# Reading an antibody interface on IprA, side chain by side chain

The surface covered by this binder was a patch of short strands, loops and neighboring helices on the IprA winged helix-turn-helix domain-containing protein of Limnobaculum zhutongyuii. The binder was an antibody Fv, with a heavy and a light chain. All structures and binding effects described here came from computation, and none from measurement.

Target sequence: MDVIAVLSYYHAVFLWRDSYAHTKSSYLVVRHLLLQLNLLPKEKRYSINIAEFIQERTNLSRSYIMKVLSDLKTGGYITLRKGRLIELNHLPAKY

Starting design: VH: QVQLVQSGAELKKPGSSVKVSCKASGYTFTDDAINWVKQAPGQGLEWIGRIAPRGGNTHYNQDFKDKATLTVDKSTNTAYMELSSLRSEDTAVYYCAREYDDRLADWGQGTLVTVSS VL: DIQMTQSPSTLSASVGDRVTITCKASENIDDYLSWYQQKPGKAPKLLIYGASNLQTGVPSRFSGSGSGTDFTLTISSLQPDDFATYYCGQIFIPLTTFGQGTKVEVK

The two are predicted to dock like this:
Amino acid sequence: MDVIAVLSYYHAVFLWRDSYAHTKSSYLVVRHLLLQLNLLPKEKRYSINIAEFIQERTNLSRSYIMKVLSDLKTGGYITLRKGRLIELNHLPAKY
Amino acid sequence: QVQLVQSGAELKKPGSSVKVSCKASGYTFTDDAINWVKQAPGQGLEWIGRIAPRGGNTHYNQDFKDKATLTVDKSTNTAYMELSSLRSEDTAVYYCAREYDDRLADWGQGTLVTVSS
Amino acid sequence: DIQMTQSPSTLSASVGDRVTITCKASENIDDYLSWYQQKPGKAPKLLIYGASNLQTGVPSRFSGSGSGTDFTLTISSLQPDDFATYYCGQIFIPLTTFGQGTKVEVK
């Protein structure tokens, strides 16, 4: 036992995380990924397009991601430059 | 069009405080941050801080963190800067400026604050 | 914090001269550099944003260039109205900083 059993286990763990985010708040998924981005050194972080980073790791639509980022920017919670995370201040616990 | 109108000149004694207002018009107030800039007599521009009106979030120059407090009143489209424990080196013209996208596009007329005994 | 070093501090020039002012950032700010003009008793006026974009209503004799850390403001043919103090400022991070200023005065 075998690559299929291991992959099935990780698939189930992923579905639990994804289901939790879907049923609780899609915002909390975006928030978590922004916090992960903020842990990177700024040179690396400045090379990453935020929308692409989130799209690659979630099933969220681009339009939803862009709306959340825009609202966080306008609220002063984050600073964006050409789709890059320049500074993360404090993220609200809920949207 | 876009207009930032600041409160009038202030003559203050050391140890007091002052609150400078900046009333915005011609755009959606909650869309753009308001920055505050100090210019002492004969000196350059020194950034104090900024406030994003929608969330009330602030950023401060470290040199002003214990001196300036930035607030907004969204119902009147007005930003405020309060300077505490005034000293003679606080004598300056203070500007508010609208941060449009990635530029300080619109500036208030300035408010002279004079601190003298 | 990102320091902005502007030079020269003072520049004497005549009408018709080509004037060049430089600004250096202590770290990469891409093209998030603005140039401002200020006359005595007046608020600063935005001239250039994004290093090279001319603000609406600004004469075409003004131009900006550069990216990363080294930036230049050029006045191709100085006019009487251009005697003023000029500042660069970065808005790349939410802790804005200005250069020390360059006073352009009559020779």

Residues are numbered sequentially along each chain, without an antibody numbering scheme. Binder residues are marked heavy or light. Each candidate was made from, and compared with, the best design so far, called the working design.

## 1. Heavy A52->S + heavy D102->E

The predicted effect of heavy A52->S + heavy D102->E on binding was favorable. In CDR-H2, heavy position 52 only grazed target T74, G75 and G76 with either side chain. In CDR-H3, heavy D102 had no lasting contact, whereas glutamate formed salt bridges with target K73 and R81 and lay against R81. Its extra methylene plausibly brought the charge within reach, although this candidate alone could not separate the two replacements. Both entered the working design.

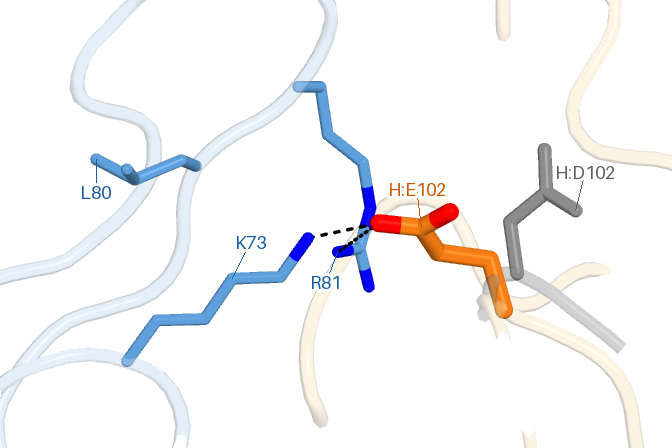
Heavy D102->E is shown with target K73, L80 and R81, with the old side chain gray, the new one orange and target residues blue. In every panel, a dashed line is a polar contact in that particular model; a bond that most other predictions lack is treated as absent in the text.

## 2. Heavy R54->K

If heavy R54->K were made, binding would probably be about the same. The CDR-H2 arginine rested on target T74. Lysine kept that contact, touched G75 and formed a salt bridge with target D71. An exposed ion pair may barely repay the cost of displacing water, which could explain the lack of gain. Arginine stayed.

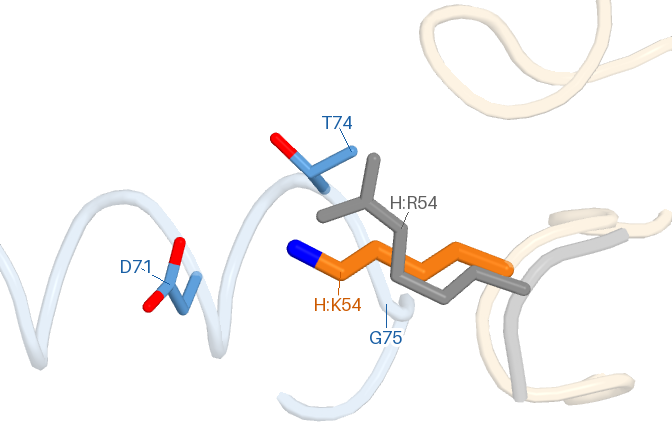
Heavy R54->K is shown with target D71, T74 and G75.

## 3. Light I91->M

Set against the working design, light I91->M was indistinguishable in predicted binding. This CDR-L3 position hydrogen-bonded to target R81 through its backbone, which methionine did as well as isoleucine. Exchanging one hydrophobic side chain for another apparently mattered little, and the replacement was not kept.

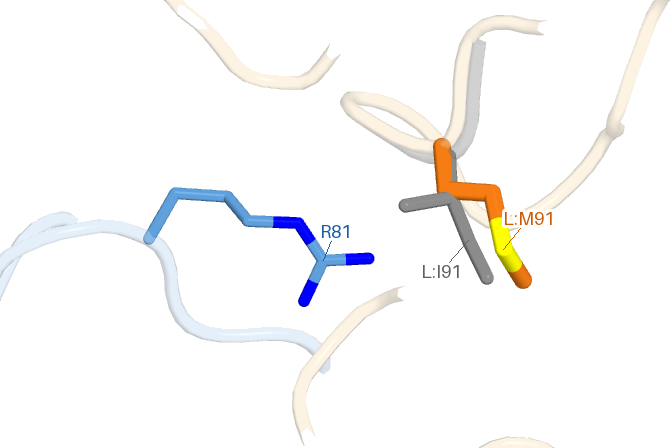
Light I91->M is shown with target R81.

## 4. Light I91->E

The computed effect of light I91->E on binding was detrimental. The backbone hydrogen bond to target R81 survived, so the contacts did not explain the loss. Glutamate gained no salt bridge, and an unpaired charge may have been costly where hydrophobic side chains had been comfortable. Isoleucine remained.

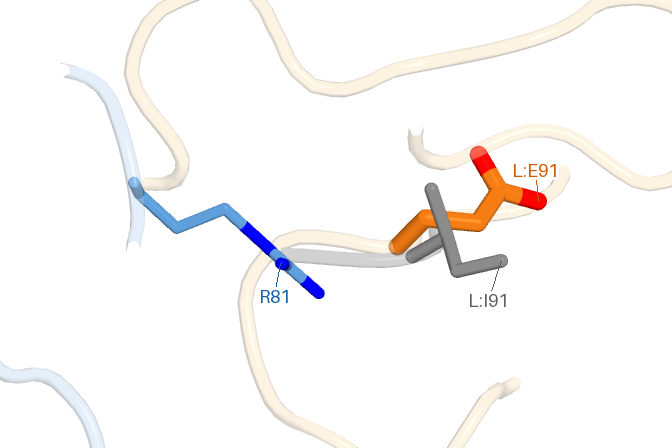
Light I91->E is shown with target R81.

## 5. Light D31->N

With light D31->N, binding would probably be essentially unchanged. The CDR-L1 aspartate formed a salt bridge with target K82, which the neutral amide only brushed. Elsewhere, heavy N57 gained a hydrogen bond to target H90. Neighboring light D30 also paired with K82 in the working design, perhaps making this bridge dispensable. The working design stayed as it was.

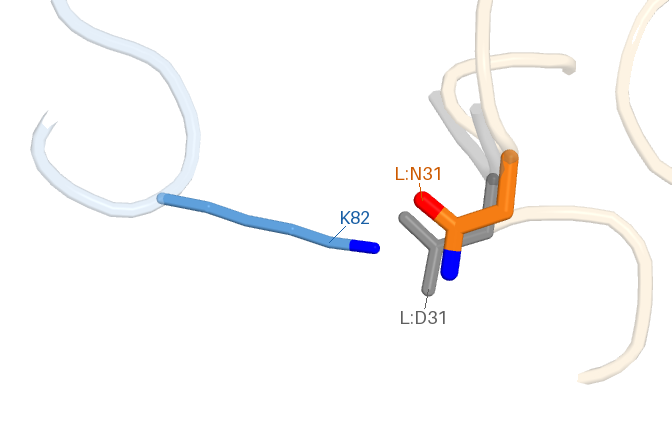
Light D31->N is shown with target K82.

## 6. Heavy N57->D

Compared with the working design, heavy N57->D was far inferior in predicted binding. The CDR-H2 asparagine hydrogen-bonded to the backbone of target G75 and lay against G76 and Y77. With aspartate, the binder could not be placed reliably. The two side chains are nearly the same shape, so a negative charge close to the target's backbone carbonyls was a plausible cause. The candidate was dropped.

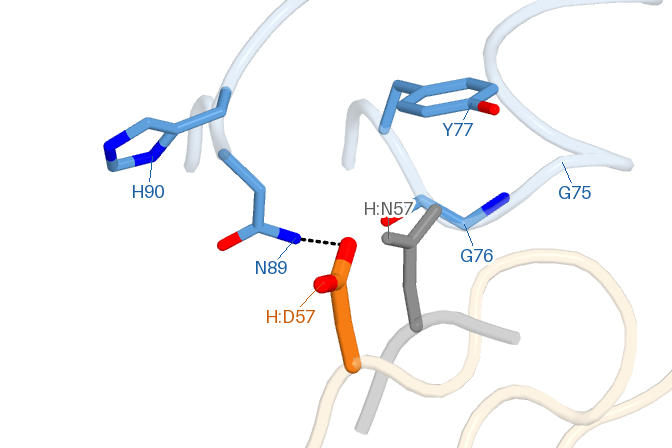
Heavy N57->D is shown with target G75, G76, Y77, N89 and H90.

## 7. Heavy N57->K + light P94->R

The predicted effect of heavy N57->K + light P94->R was strongly detrimental. Heavy N57 had sat against the target's G75 to Y77 stretch, and light P94, in CDR-L3, against target T79 and E87. Long, positive side chains at both places left no dependable model of the complex. Either replacement, or both, could have been responsible, and neither was kept.

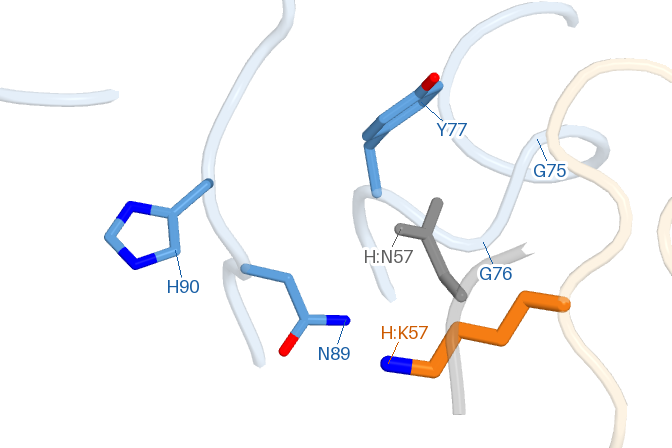
Heavy N57->K is shown with target G75, G76, Y77, N89 and H90.

## 8. Heavy G55->H + light Y32->S

If heavy G55->H + light Y32->S were made, binding would probably be severely compromised. Heavy G55 had skimmed target G75 and Y77, while light Y32 lay against target R81 and K82 and hydrogen-bonded to the K82 backbone. The candidate's position on the target was uncertain. Histidine might have strained CDR-H2, and serine lacked the tyrosine's ring and reach, but the two effects could not be separated. Both were discarded.

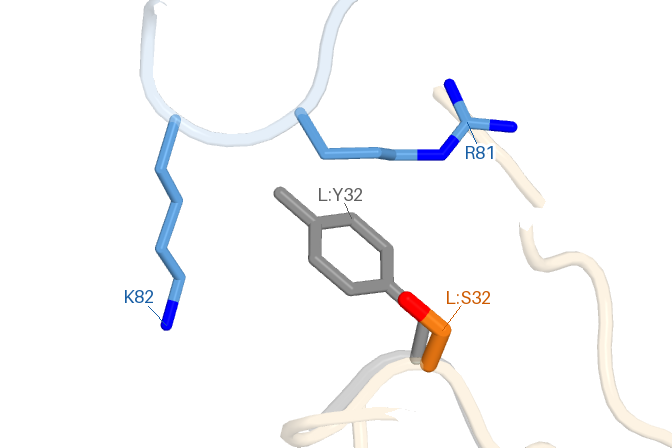
Light Y32->S is shown with target R81 and K82, with the variant laid onto the earlier design's pose.

## 9. Light P94->L

Beside the working design, light P94->L was much poorer in modelled binding. Proline fitted against target T79 and E87, whereas leucine gave no trustworthy arrangement. Hydrophobic character alone was evidently insufficient. Proline's compact ring restricts the backbone and may have held CDR-L3 in shape, so this position probably served the loop as well as the contact. Proline was retained.

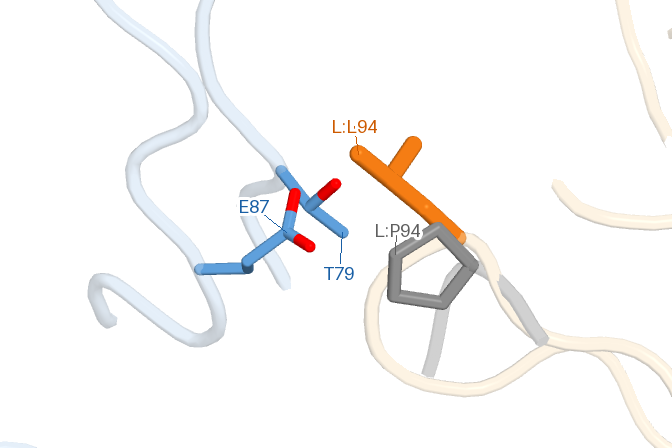
Light P94->L is shown with target T79 and E87, with the variant laid onto the earlier design's pose.

## 10. Light F92->A

The computed effect of light F92->A on binding was highly unfavorable. This CDR-L3 phenylalanine nestled against target Y46, R81 and I86, and its backbone hydrogen-bonded to R81. With alanine, no convincing complex emerged. A methyl group presumably could not cover the surface offered by a tyrosine ring, an arginine and an isoleucine. Phenylalanine stayed.

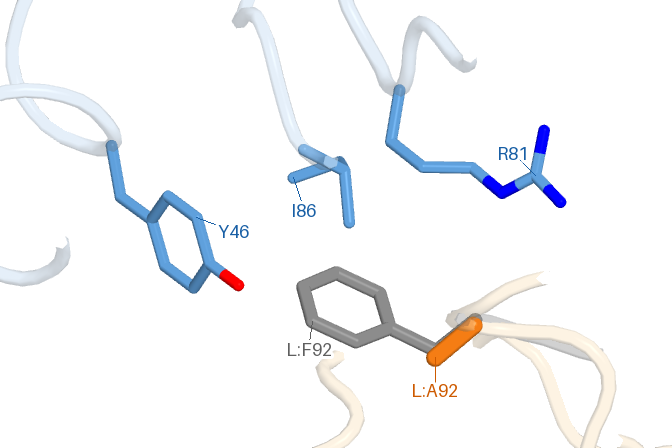
Light F92->A is shown with target Y46, R81 and I86, with the variant laid onto the earlier design's pose.

## 11. Light I93->F

With light I93->F, binding would probably be greatly weakened. Isoleucine made only glancing contact with target I86, yet phenylalanine left the binder without a reliable placement. A bulky ring may have crowded the interface or distorted CDR-L3. Sparse contact did not necessarily mean spare room, and the candidate was set aside.

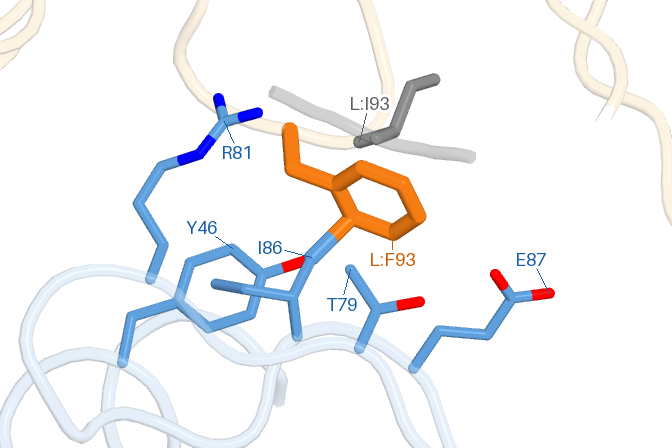
Light I93->F is shown with target Y46, T79, R81, I86 and E87.

## 12. Light D30->E

Set against the working design, light D30->E was superior in predicted binding. The CDR-L1 aspartate had lain against target K82 and formed a salt bridge with it. The longer glutamate paired with target R84 instead, and light Y32 lost its packing against K82. Since light D31 could already serve K82, spreading the acids over separate partners may have been the advantage. The replacement joined the working design.

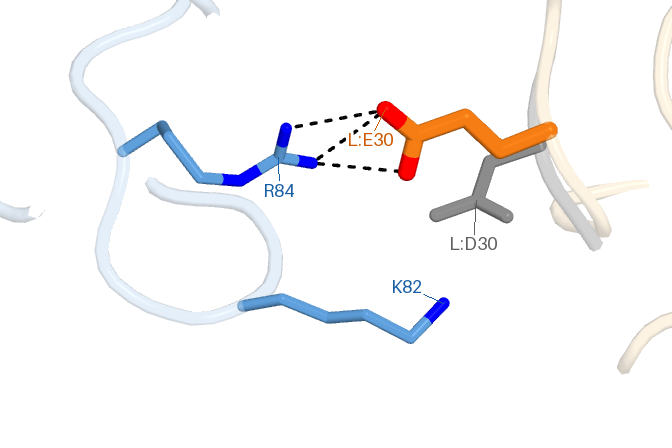
Light D30->E is shown with target K82 and R84.

## 13. Light F92->I

The predicted effect of light F92->I on binding was severely detrimental. Where phenylalanine had settled against target Y46, R81 and I86, isoleucine yielded no credible binding geometry. Together with the alanine result, this suggested a need for a broad, flat aromatic ring that a branched hydrophobic side chain could not meet. Phenylalanine was again retained.

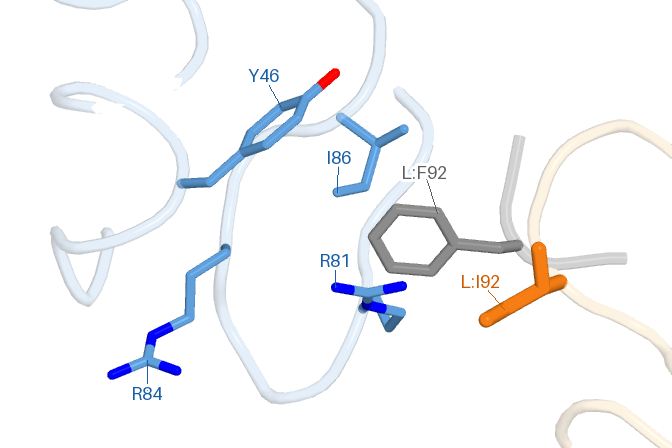
Light F92->I is shown with target Y46, R81, R84 and I86.

## 14. Heavy N57->A

If heavy N57->A were made, binding would probably be little affected. Alanine kept contact with target G76 but gave up Y77 and the hydrogen bonds to the G75 backbone and H90. Those bonds therefore seemed optional, which supported the inference that aspartate had hurt by adding charge. With no gain, asparagine stayed.

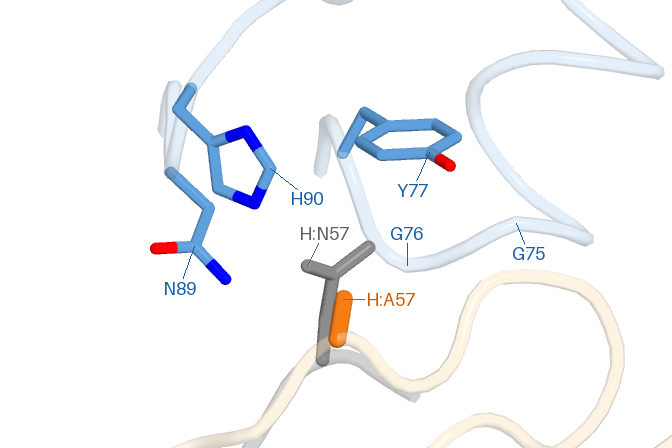
Heavy N57->A is shown with target G75, G76, Y77, N89 and H90.

## 15. Heavy S52->A

Compared with the working design, the reversion heavy S52->A was equivalent in computed binding. Both side chains only skirted target T74, G75 and G76. Serine thus appeared to add little, pointing to heavy D102->E as the likely source of the first candidate's gain. Serine was left in place.

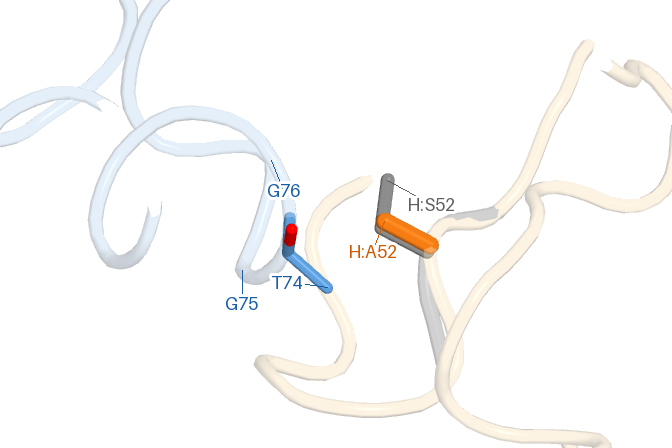
Heavy S52->A is shown with target T74, G75 and G76.

## 16. Light I93->T

The modelled effect of light I93->T on binding was favorable. Isoleucine had brushed target Y46 and I86, and threonine brushed R81 and I86, while heavy N57 gained packing against target H90. These small shifts did not clearly explain the improvement. A smaller, more polar side chain may have sat more easily here, consistent with the phenylalanine result. Threonine was carried forward.

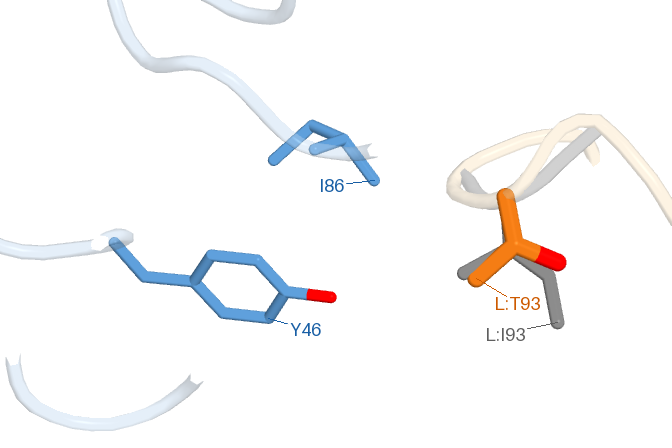
Light I93->T is shown with target Y46 and I86.

## 17. Light P94->E

With light P94->E, binding would probably be badly compromised. Proline had rested on target T79 and E87, whereas glutamate kept only E87 and put a like charge beside it. Heavy H59 lost its hydrogen bond to E87, and heavy N57 its packing on target H90. Repulsion likely contributed, but neutral leucine had also fared very poorly, so losing proline itself probably mattered. Proline stayed.

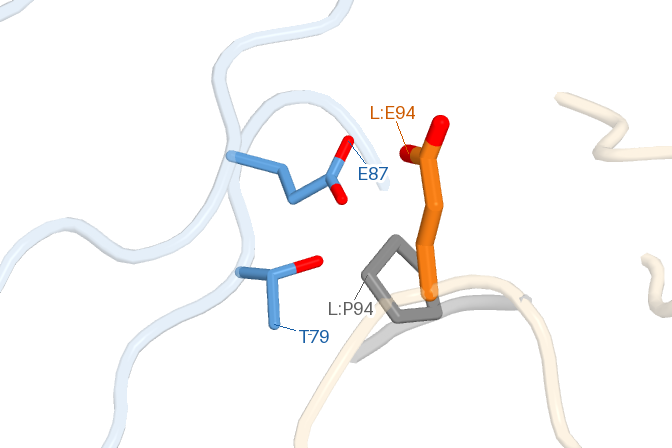
Light P94->E is shown with target T79 and E87.

## 18. Light E30->K

Set against the working design, light E30->K was far inferior in predicted binding. Glutamate's salt bridge to target R84 disappeared, and lysine found no stable partner. Heavy R54 gained contact with target G75, while heavy N57 lost its packing on H90. A positive charge presumably suited the neighborhood of K82 and R84 poorly, since both acids had found partners there. Glutamate was kept.

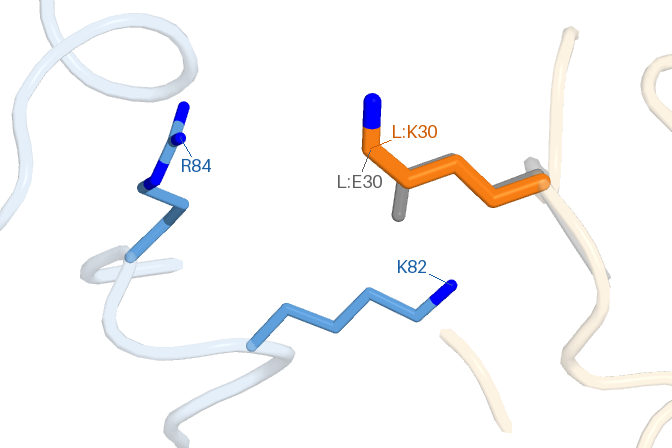
Light E30->K is shown with target K82 and R84.

## The final design and what this target wants

The best design was candidate 16, carrying heavy A52->S + heavy D102->E + light D30->E + light I93->T. Its predicted binding was far better than that of the starting design, and its interface was modelled with confidence.

Final design: VH: QVQLVQSGAELKKPGSSVKVSCKASGYTFTDDAINWVKQAPGQGLEWIGRISPRGGNTHYNQDFKDKATLTVDKSTNTAYMELSSLRSEDTAVYYCAREYDERLADWGQGTLVTVSS VL: DIQMTQSPSTLSASVGDRVTITCKASENIEDYLSWYQQKPGKAPKLLIYGASNLQTGVPSRFSGSGSGTDFTLTISSLQPDDFATYYCGQIFTPLTTFGQGTKVEVK

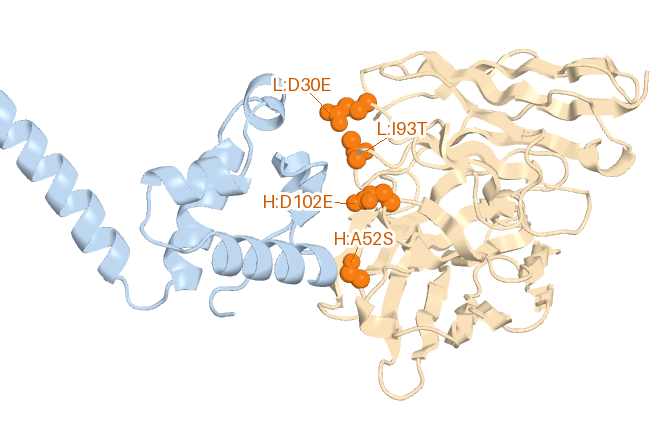
The whole final complex is shown with the target pale blue, the binder pale orange and the side chains that differ from the start as orange spheres.

The predictions favored a closely fitted CDR-L3, with aromatic light F92 against target Y46, R81 and I86, a small threonine at light 93, and light P94 against target T79 and E87. Light 91 bound through its backbone and accepted either hydrophobic side chain tried.

Around this core, they favored acids long enough to reach the target's basic residues: heavy E102 for K73 and R81, and light E30 for R84. Light Y32 against target R81 and K82, light E27 paired with K42, and heavy H59 bonded to E87 also persisted, though none was tested alone. Heavy 52, 54 and 57 and light 31 tolerated the conservative or small neutral replacements tried.

The predictions argued against aspartate at heavy 57, glutamate at light 91, lysine at light 30 and bulk at light 93, and against giving up the aromatic ring at light 92 or the proline at light 94.